# Minibinder design against a DUF6997 domain-containing protein

The target is a bacterial DUF6997 domain-containing protein.

Target sequence: MIGIFEAKNGEPKDFNIYQIYHPFLYYYNSGLNFKKIICVYLVRKNESLKLWAYTFGEPLRLDSIVFLKSCEYVLVR

Starting binder: GNAVKVEVIKLSGGDFMLVFILRDDDEEEEEEEELRRLRRRRVTFITINGQPRVRLPPIPEVKKLKATSVTDVAAEFLRNLAKSQ

Structure prediction before any mutation:
Amino acid sequence: MIGIFEAKNGEPKDFNIYQIYHPFLYYYNSGLNFKKIICVYLVRKNESLKLWAYTFGEPLRLDSIVFLKSCEYVLVR
Amino acid sequence: GNAVKVEVIKLSGGDFMLVFILRDDDEEEEEEEELRRLRRRRVTFITINGQPRVRLPPIPEVKKLKATSVTDVAAEFLRNLAKSQ
């Protein structure tokens, strides 16, 4: 399994799907034969990190994107 | 245990891409069945000038984590995702 993280600062409400699809295709075509390729969109604002995980069920179709999981982490002492 | 490979790719404009490779040699091919059970979590598309965008849904799950870096958070997230089998 490989996790590919796209990290941003701020509070975006959406993202261009190509920001995760291009890295997905790069590793899909890498010849390393990963069993699972997980694309994670990560947003940081202050002590908050929000993560959304996606994969593509049919690698050659952009609209095969599947939402897997999300979580917000608040960093504490 | 599991082997983890971490690569950090820095993007222009202050953005960066983290690459984590989590390998489990005992992992079976149950991915299709797992995806079918997760399929109810839909992705909302928005199209602007022919460019497809994905709307970020609200996040119901909030966790406090004692960590000092984004890399630690990313590793924790992937570990939990892998355990949800």

All structures and binding effects described here are computed predictions rather than measurements.

## The binder's loops and its aromatic contacts

Step 1. Bearing p.Arg41Thr + p.Ala82Met, the binder is predicted to bind with about unchanged strength. Thr41 still lies against target Phe67, trading arginine's hydrogen bond to the target Leu68 backbone for backbone pairing with Phe67. Met82 reaches target Met1, which alanine only grazes. The starting design remains the parent sequence, the best design so far.

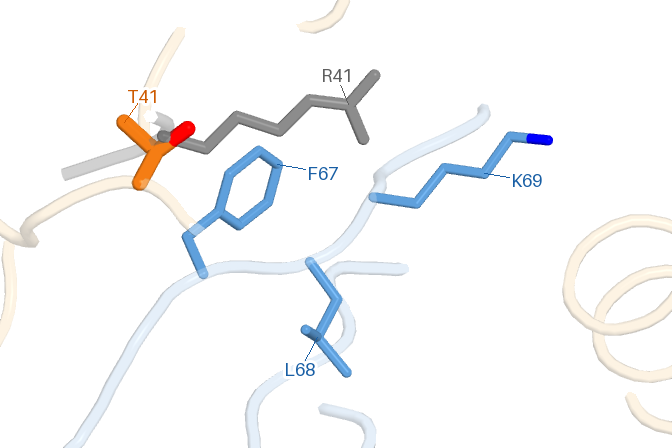
p.Arg41Thr beside target Phe67, Leu68 and Lys69, with the old side chain gray, the new one orange and target residues blue. Dashes in these pictures mark polar contacts in a single prediction; only those that persist from model to model count as bonds in the text.

Step 2. p.Leu56Phe + p.Leu65Tyr vs. the parent sequence: weaker predicted binding. Phe56 keeps leucine's neighbors, including target Phe15, Tyr41 and Trp52, and Tyr65 in strand 5 still rests on target Tyr73. Both rings are bulkier than leucine, but the contacts do not explain the decline. Neither is kept.

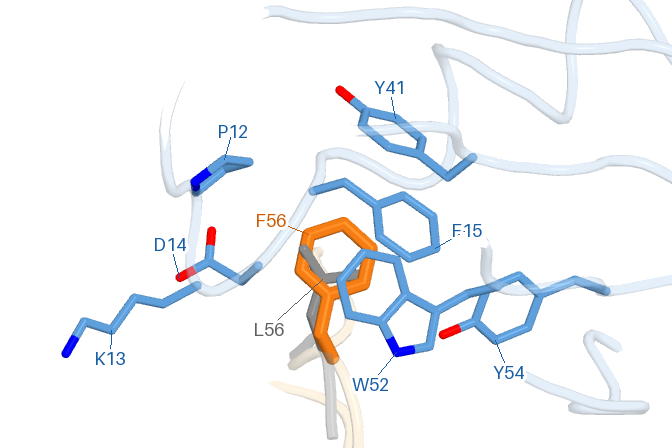
p.Leu56Phe among target Pro12, Phe15, Tyr41 and Trp52.

Step 3. Where p.Leu18Ser + p.Phe77Val is made, predicted affinity falls sharply, and both are dropped. In helix 2, Phe77 spans target Val40, Leu51, Ala53, Ser70, Cys71 and Tyr73, whereas valine reaches only Tyr73. Ser18 in strand 2 retains backbone pairing with target Phe5 but loses the side-chain contact. Stripping out this hydrophobic packing is the likely cause, though the cost cannot be divided between the sites.

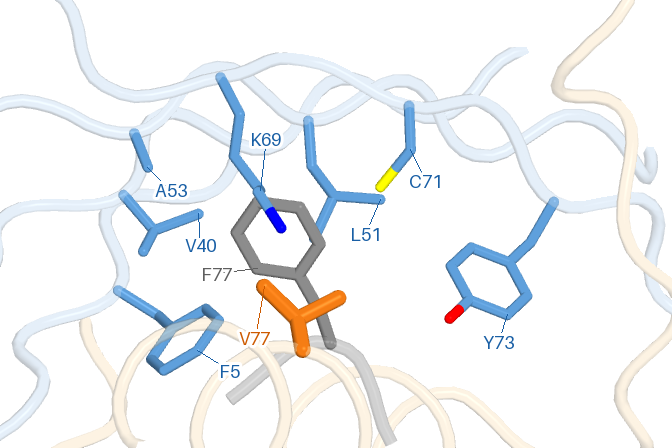
p.Phe77Val facing target Val40, Leu51, Ala53 and Tyr73.

Step 4. The complex with the p.Gln51Met + p.Leu56Arg variant is modelled as far less tight than with the parent sequence. Met51 in strand 4 exchanges a hydrogen bond to target Asn16 for packing against Asn16 and Tyr18. Arg56 hydrogen-bonds to the backbone of target Glu11 and Pro12, but brings a charge alongside Phe15, Tyr41 and Trp52. That aromatic site may favor a compact aliphatic residue, which would also fit step 2. Both substitutions are discarded.

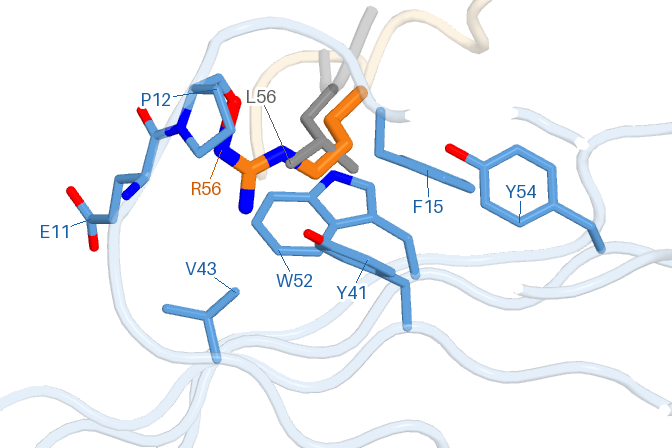
p.Leu56Arg with target Glu11, Pro12, Phe15, Tyr41 and Trp52.

## Around target Asp14, Glu6 and Phe5

Step 5. Once p.Arg53His + p.Asn80Asp is made, the binder is expected to grip more tightly than the parent sequence. In strand 4, His53 replaces a salt bridge to target Asp14 with a hydrogen bond, and also bonds to the target Asn16 backbone. In helix 2, Asp80 hydrogen-bonds to target Tyr73, which asparagine hardly meets. Imidazole and carboxylate are both good hydrogen-bonding groups, and either could account for the gain. Both enter the parent sequence.

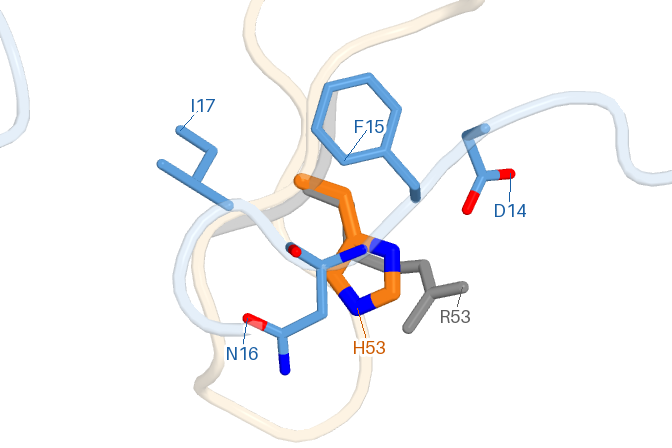
p.Arg53His alongside target Asp14, Phe15 and Asn16.

Step 6. The predicted grip of the p.Met17Arg + p.Leu22Tyr variant tightens, and both strand 2 substitutions are carried forward. Arg17 preserves methionine's contacts with target Ile4 and Pro23 and adds a salt bridge to Glu6. The site plausibly suits a long nonpolar stem with a charged tip. Tyr22 packs and pairs with target Met1 as leucine does, so its share is unclear.

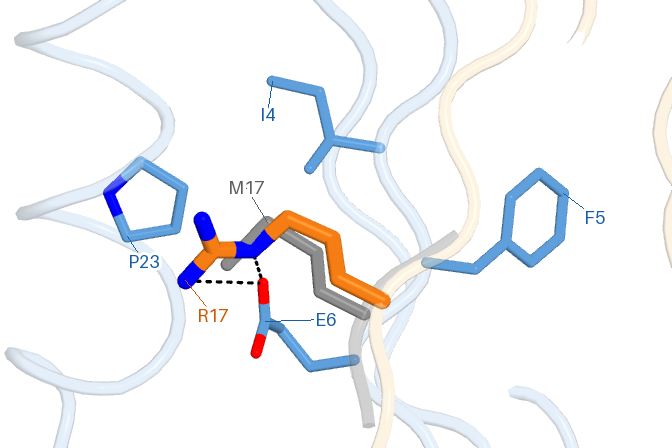
p.Met17Arg near target Ile4, Glu6 and Pro23.

Step 7. Bearing p.Glu28Asp + p.Ala74Glu, the binder is predicted to bind less strongly, so neither is retained. Position 28 in helix 1 has no lasting target contact with either residue. Glu74 in helix 2 presses on target Phe5 and Leu42, while binder Leu18 loses its packing against Phe5 and binder Val70 loses Leu42. A larger, charged side chain probably disturbs this hydrophobic patch.

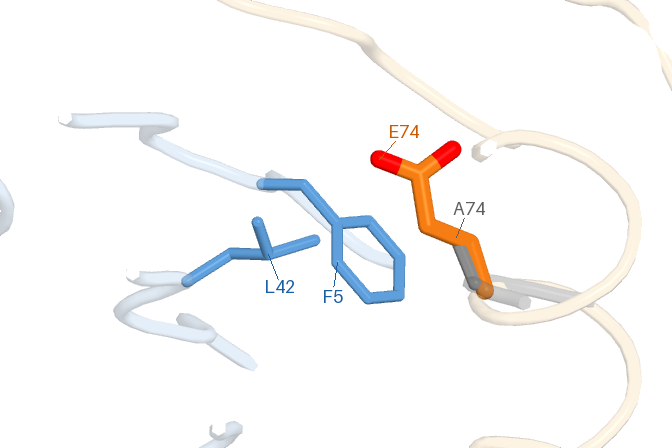
p.Ala74Glu against target Phe5 and Leu42.

Step 8. p.Ile48Arg + p.Lys63Arg vs. the parent sequence: about equivalent in predicted affinity. Arg48 in strand 3 forms a salt bridge with target Asp14, which isoleucine only skims. Arg63 retains lysine's strand 5 contacts but comes near the positive charge of target Lys69. The effects may cancel or both be small, and the pair is set aside.

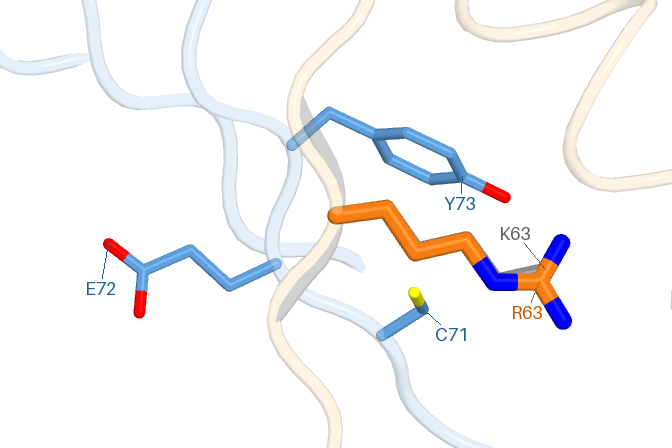
p.Lys63Arg beside target Cys71, Glu72 and Tyr73.

Step 9. Where p.Phe20Leu + p.Arg41Ile + p.Leu78Met is made, predicted affinity climbs, and all three join the parent sequence. Leu20 keeps backbone pairing with target Gly3 and packing on Phe5. Ile41 holds target Phe67 as arginine does by this stage, but without the charge. Met78 in helix 2 extends from target Phe5 to Met1 and Gly3. Flexible methionine beside a smaller residue at 20 may fit this surface better, though no substitution is tested alone.

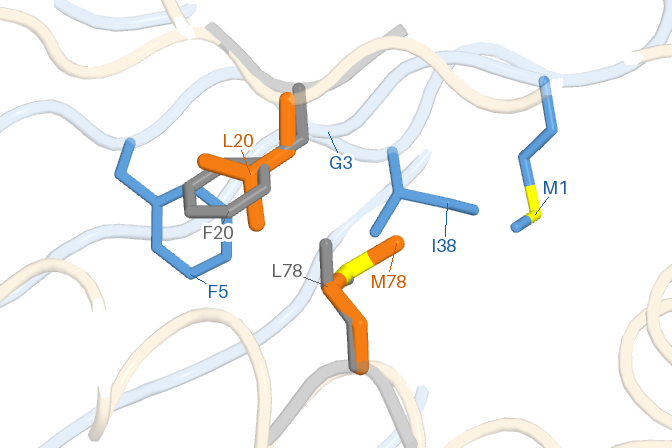
p.Phe20Leu and p.Leu78Met around target Met1, Gly3, Phe5 and Ile38.

## The paired strands and their flanking loops

Step 10. The complex with the p.Pro60Gln + p.Glu61Ala variant is computed to be about as tight as with the parent sequence. Gln60, just before strand 5, gains hydrogen bonds to target Ser70 and contact with Phe67 and Lys69. Ala61 gives up target Cys71 but stays backbone-paired with Glu72. Binder Ile59 and Phe77 lose contact with Ser70, perhaps offsetting the new bonds. Neither substitution is adopted.

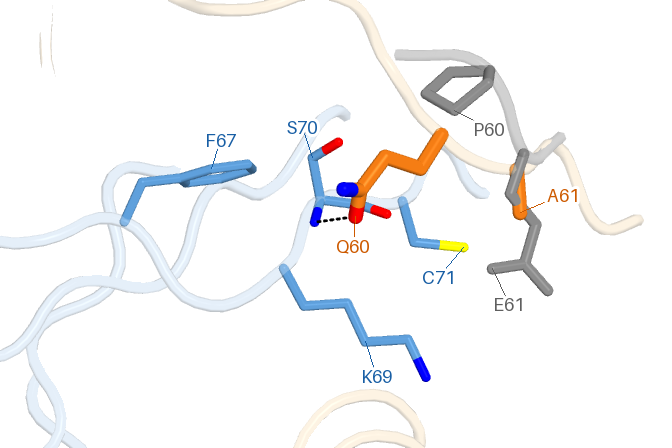
p.Pro60Gln and p.Glu61Ala near target Phe67, Lys69, Ser70 and Cys71.

Step 11. Once p.Arg17Phe + p.His53Tyr is made, the binder is expected to grip far more loosely, and both are rejected. Phe17 packs against target Ile4, Phe5 and Pro23 but cannot form the Glu6 salt bridge. Tyr53 covers target Asp14, Phe15 and Asn16 without histidine's hydrogen bonds. Together with steps 5 and 6, this suggests that packing alone does not replace the polar contacts at one or both sites.

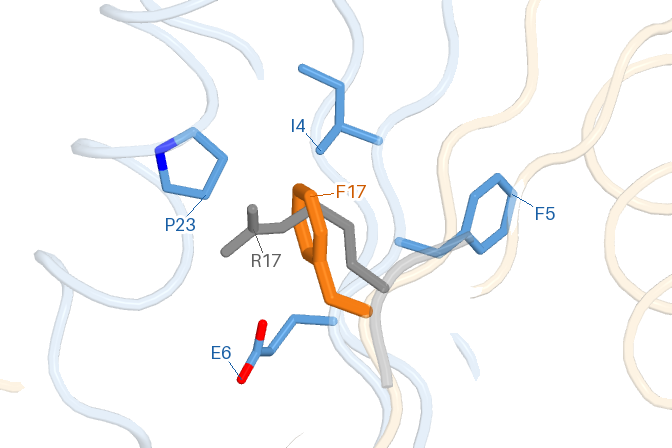
p.Arg17Phe with target Ile4, Phe5, Glu6 and Pro23.

Step 12. The predicted grip of the p.Asp24Glu + p.Glu29Asp variant neither tightens nor loosens appreciably. The longer Glu24, in the loop after strand 2, reaches target Lys35 and hydrogen-bonds to the Met1 backbone. The shorter Asp29 in helix 1 loses a marginal contact with Lys35. These peripheral acids seem to matter little, and the parent sequence stands.

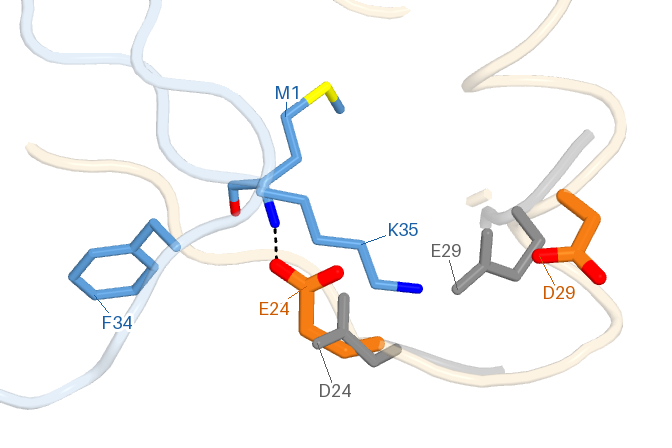
p.Asp24Glu and p.Glu29Asp near target Met1, Phe34 and Lys35.

Step 13. Bearing p.Leu18Ile + p.Val43Pro + p.Lys63Arg, the binder is predicted to bind about as strongly as before. Ile18 restores packing on target Phe5, which Leu18 lacks after step 9. Pro43, in a loop, touches target Ile65 in place of Tyr54, Val66 and Phe67. Arg63 reproduces lysine's contacts, including backbone pairing with target Glu72 and Val74, so either basic residue appears acceptable. None is kept.

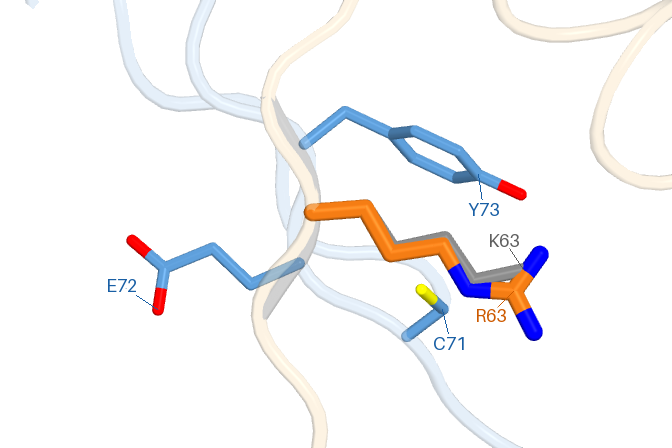
p.Lys63Arg along target Cys71, Glu72 and Tyr73.

Step 14. p.Tyr22Phe + p.Arg40Pro vs. the parent sequence: weaker in the prediction. Phe22 meets target Met1 just as tyrosine does. Pro40 removes a like charge near target Lys36 and keeps Val66, but loses Leu68. That lost packing, proline's constraint on the loop or the missing tyrosine hydroxyl could be responsible. Both substitutions are dropped.

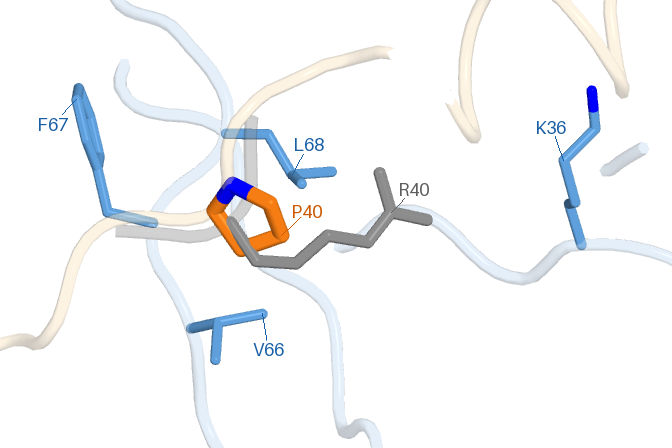
p.Arg40Pro beside target Lys36, Val66, Phe67 and Leu68.

Step 15. Where p.Arg55Val + p.Lys66Arg + p.Glu76Gln is made, predicted affinity is roughly preserved. Position 55 in strand 4 only brushes the target with either residue. Arg66, just past strand 5, adds a hydrogen bond to the backbone of target Arg77. Gln76 in helix 2 rests on target Tyr73 as glutamate does, suggesting that this contact needs no charge. The parent sequence is unchanged.

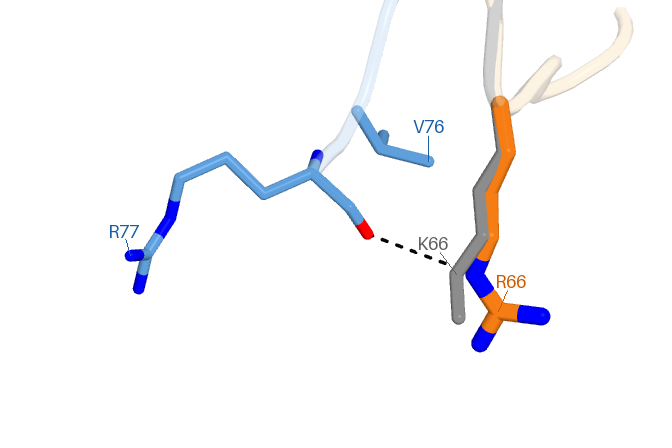
p.Lys66Arg next to target Val76 and Arg77.

Step 16. The complex with the p.Glu61Ala + p.Lys66Arg variant is modelled as about equal in strength to that with the parent sequence. Ala61 again loses target Cys71 while pairing with Glu72, and Arg66 simply lies against target Arg77. As in step 10, position 61 seems to contribute mainly through its backbone. Neither is carried forward.

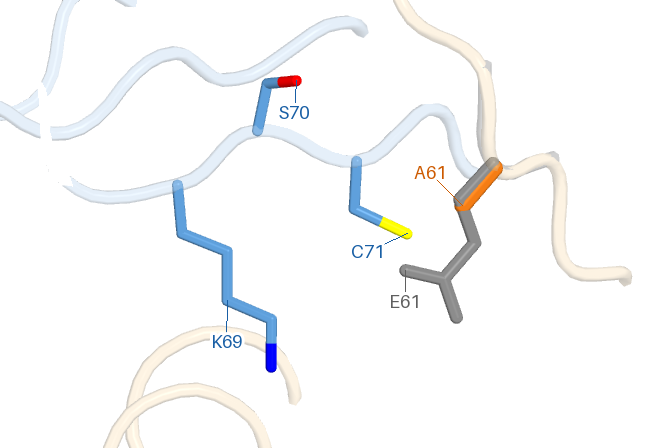
p.Glu61Ala near target Lys69, Ser70 and Cys71.

Step 17. Once p.Phe16Val + p.Leu18Ile + p.Pro60Gln is made, the binder is expected to grip about as tightly as the parent sequence, which is retained. Val16 loses side-chain contact with target Ala7, but it and Ile18 maintain backbone pairing with Ala7 and target Phe5, respectively. Both are beta-branched residues that generally suit strands. Gln60 again hydrogen-bonds to target Ser70 while binder Ile59 and Phe77 lose touch with it.

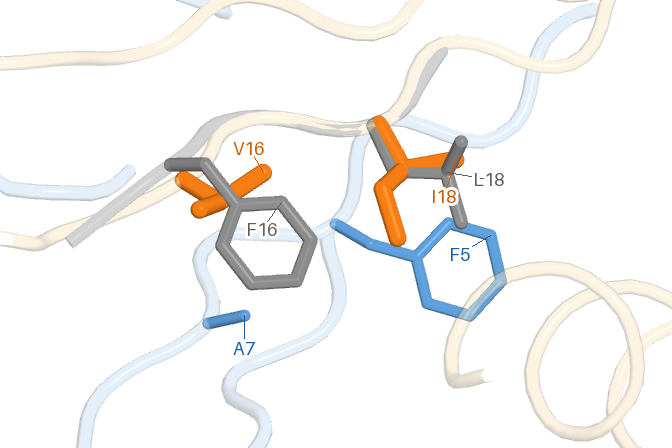
p.Phe16Val and p.Leu18Ile opposite target Phe5 and Ala7.

## The whole interface

The best design comes from step 9 and carries p.Met17Arg + p.Phe20Leu + p.Leu22Tyr + p.Arg41Ile + p.Arg53His + p.Leu78Met + p.Asn80Asp. It is predicted to bind far better than the starting design, with a confidently modelled interface.

Final binder: GNAVKVEVIKLSGGDFRLVLIYRDDDEEEEEEEELRRLRRIRVTFITINGQPHVRLPPIPEVKKLKATSVTDVAAEFMRDLAKSQ

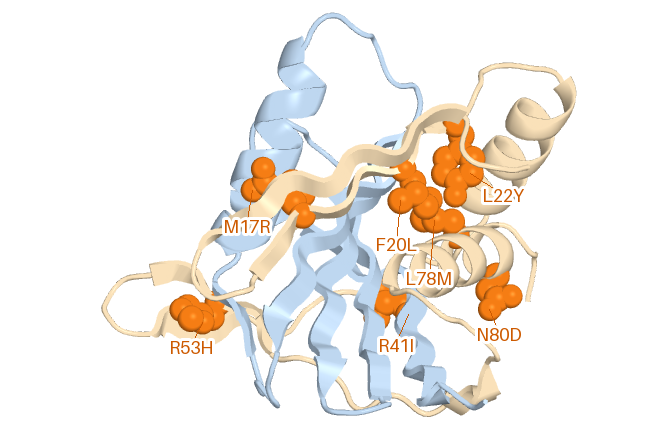
The final complex, with the target pale blue, the binder pale orange and side chains that differ from the start as orange spheres.

The predictions favor a binder that pairs backbones with the target along several edges: strand 2 with target Met1 to Ala7, strand 4 and its following loop with target Lys13 to Ile17, and strand 5 with target Glu72 to Val76.

For packing, they favor a large hydrophobic residue at binder position 77, covering target Val40, Leu51 and Ala53, and leucine at 56 among target Phe15, Tyr41 and Trp52. Around target Phe5, the preferred set is Leu20, a small Ala74, a flexible Met78 and leucine or isoleucine at 18. Binder Tyr22 on target Met1 and Ile41 on target Phe67 complete this packing.

The favored polar contacts are binder Arg17 to target Glu6, binder His53 to target Asp14 and Asn16, and binder Asp80 to target Tyr73. Added polar contacts from binder positions 24, 48, 60 and 66 bring no clear predicted benefit.

The predictions argue against shrinking binder Phe77, making 18 small and polar, placing a charge at 56 or 74, enlarging Leu56 to a ring, putting proline at 40, and exchanging the polar contacts at 17 and 53 for aromatic packing. Every step combines substitutions, so each single-position preference remains an inference.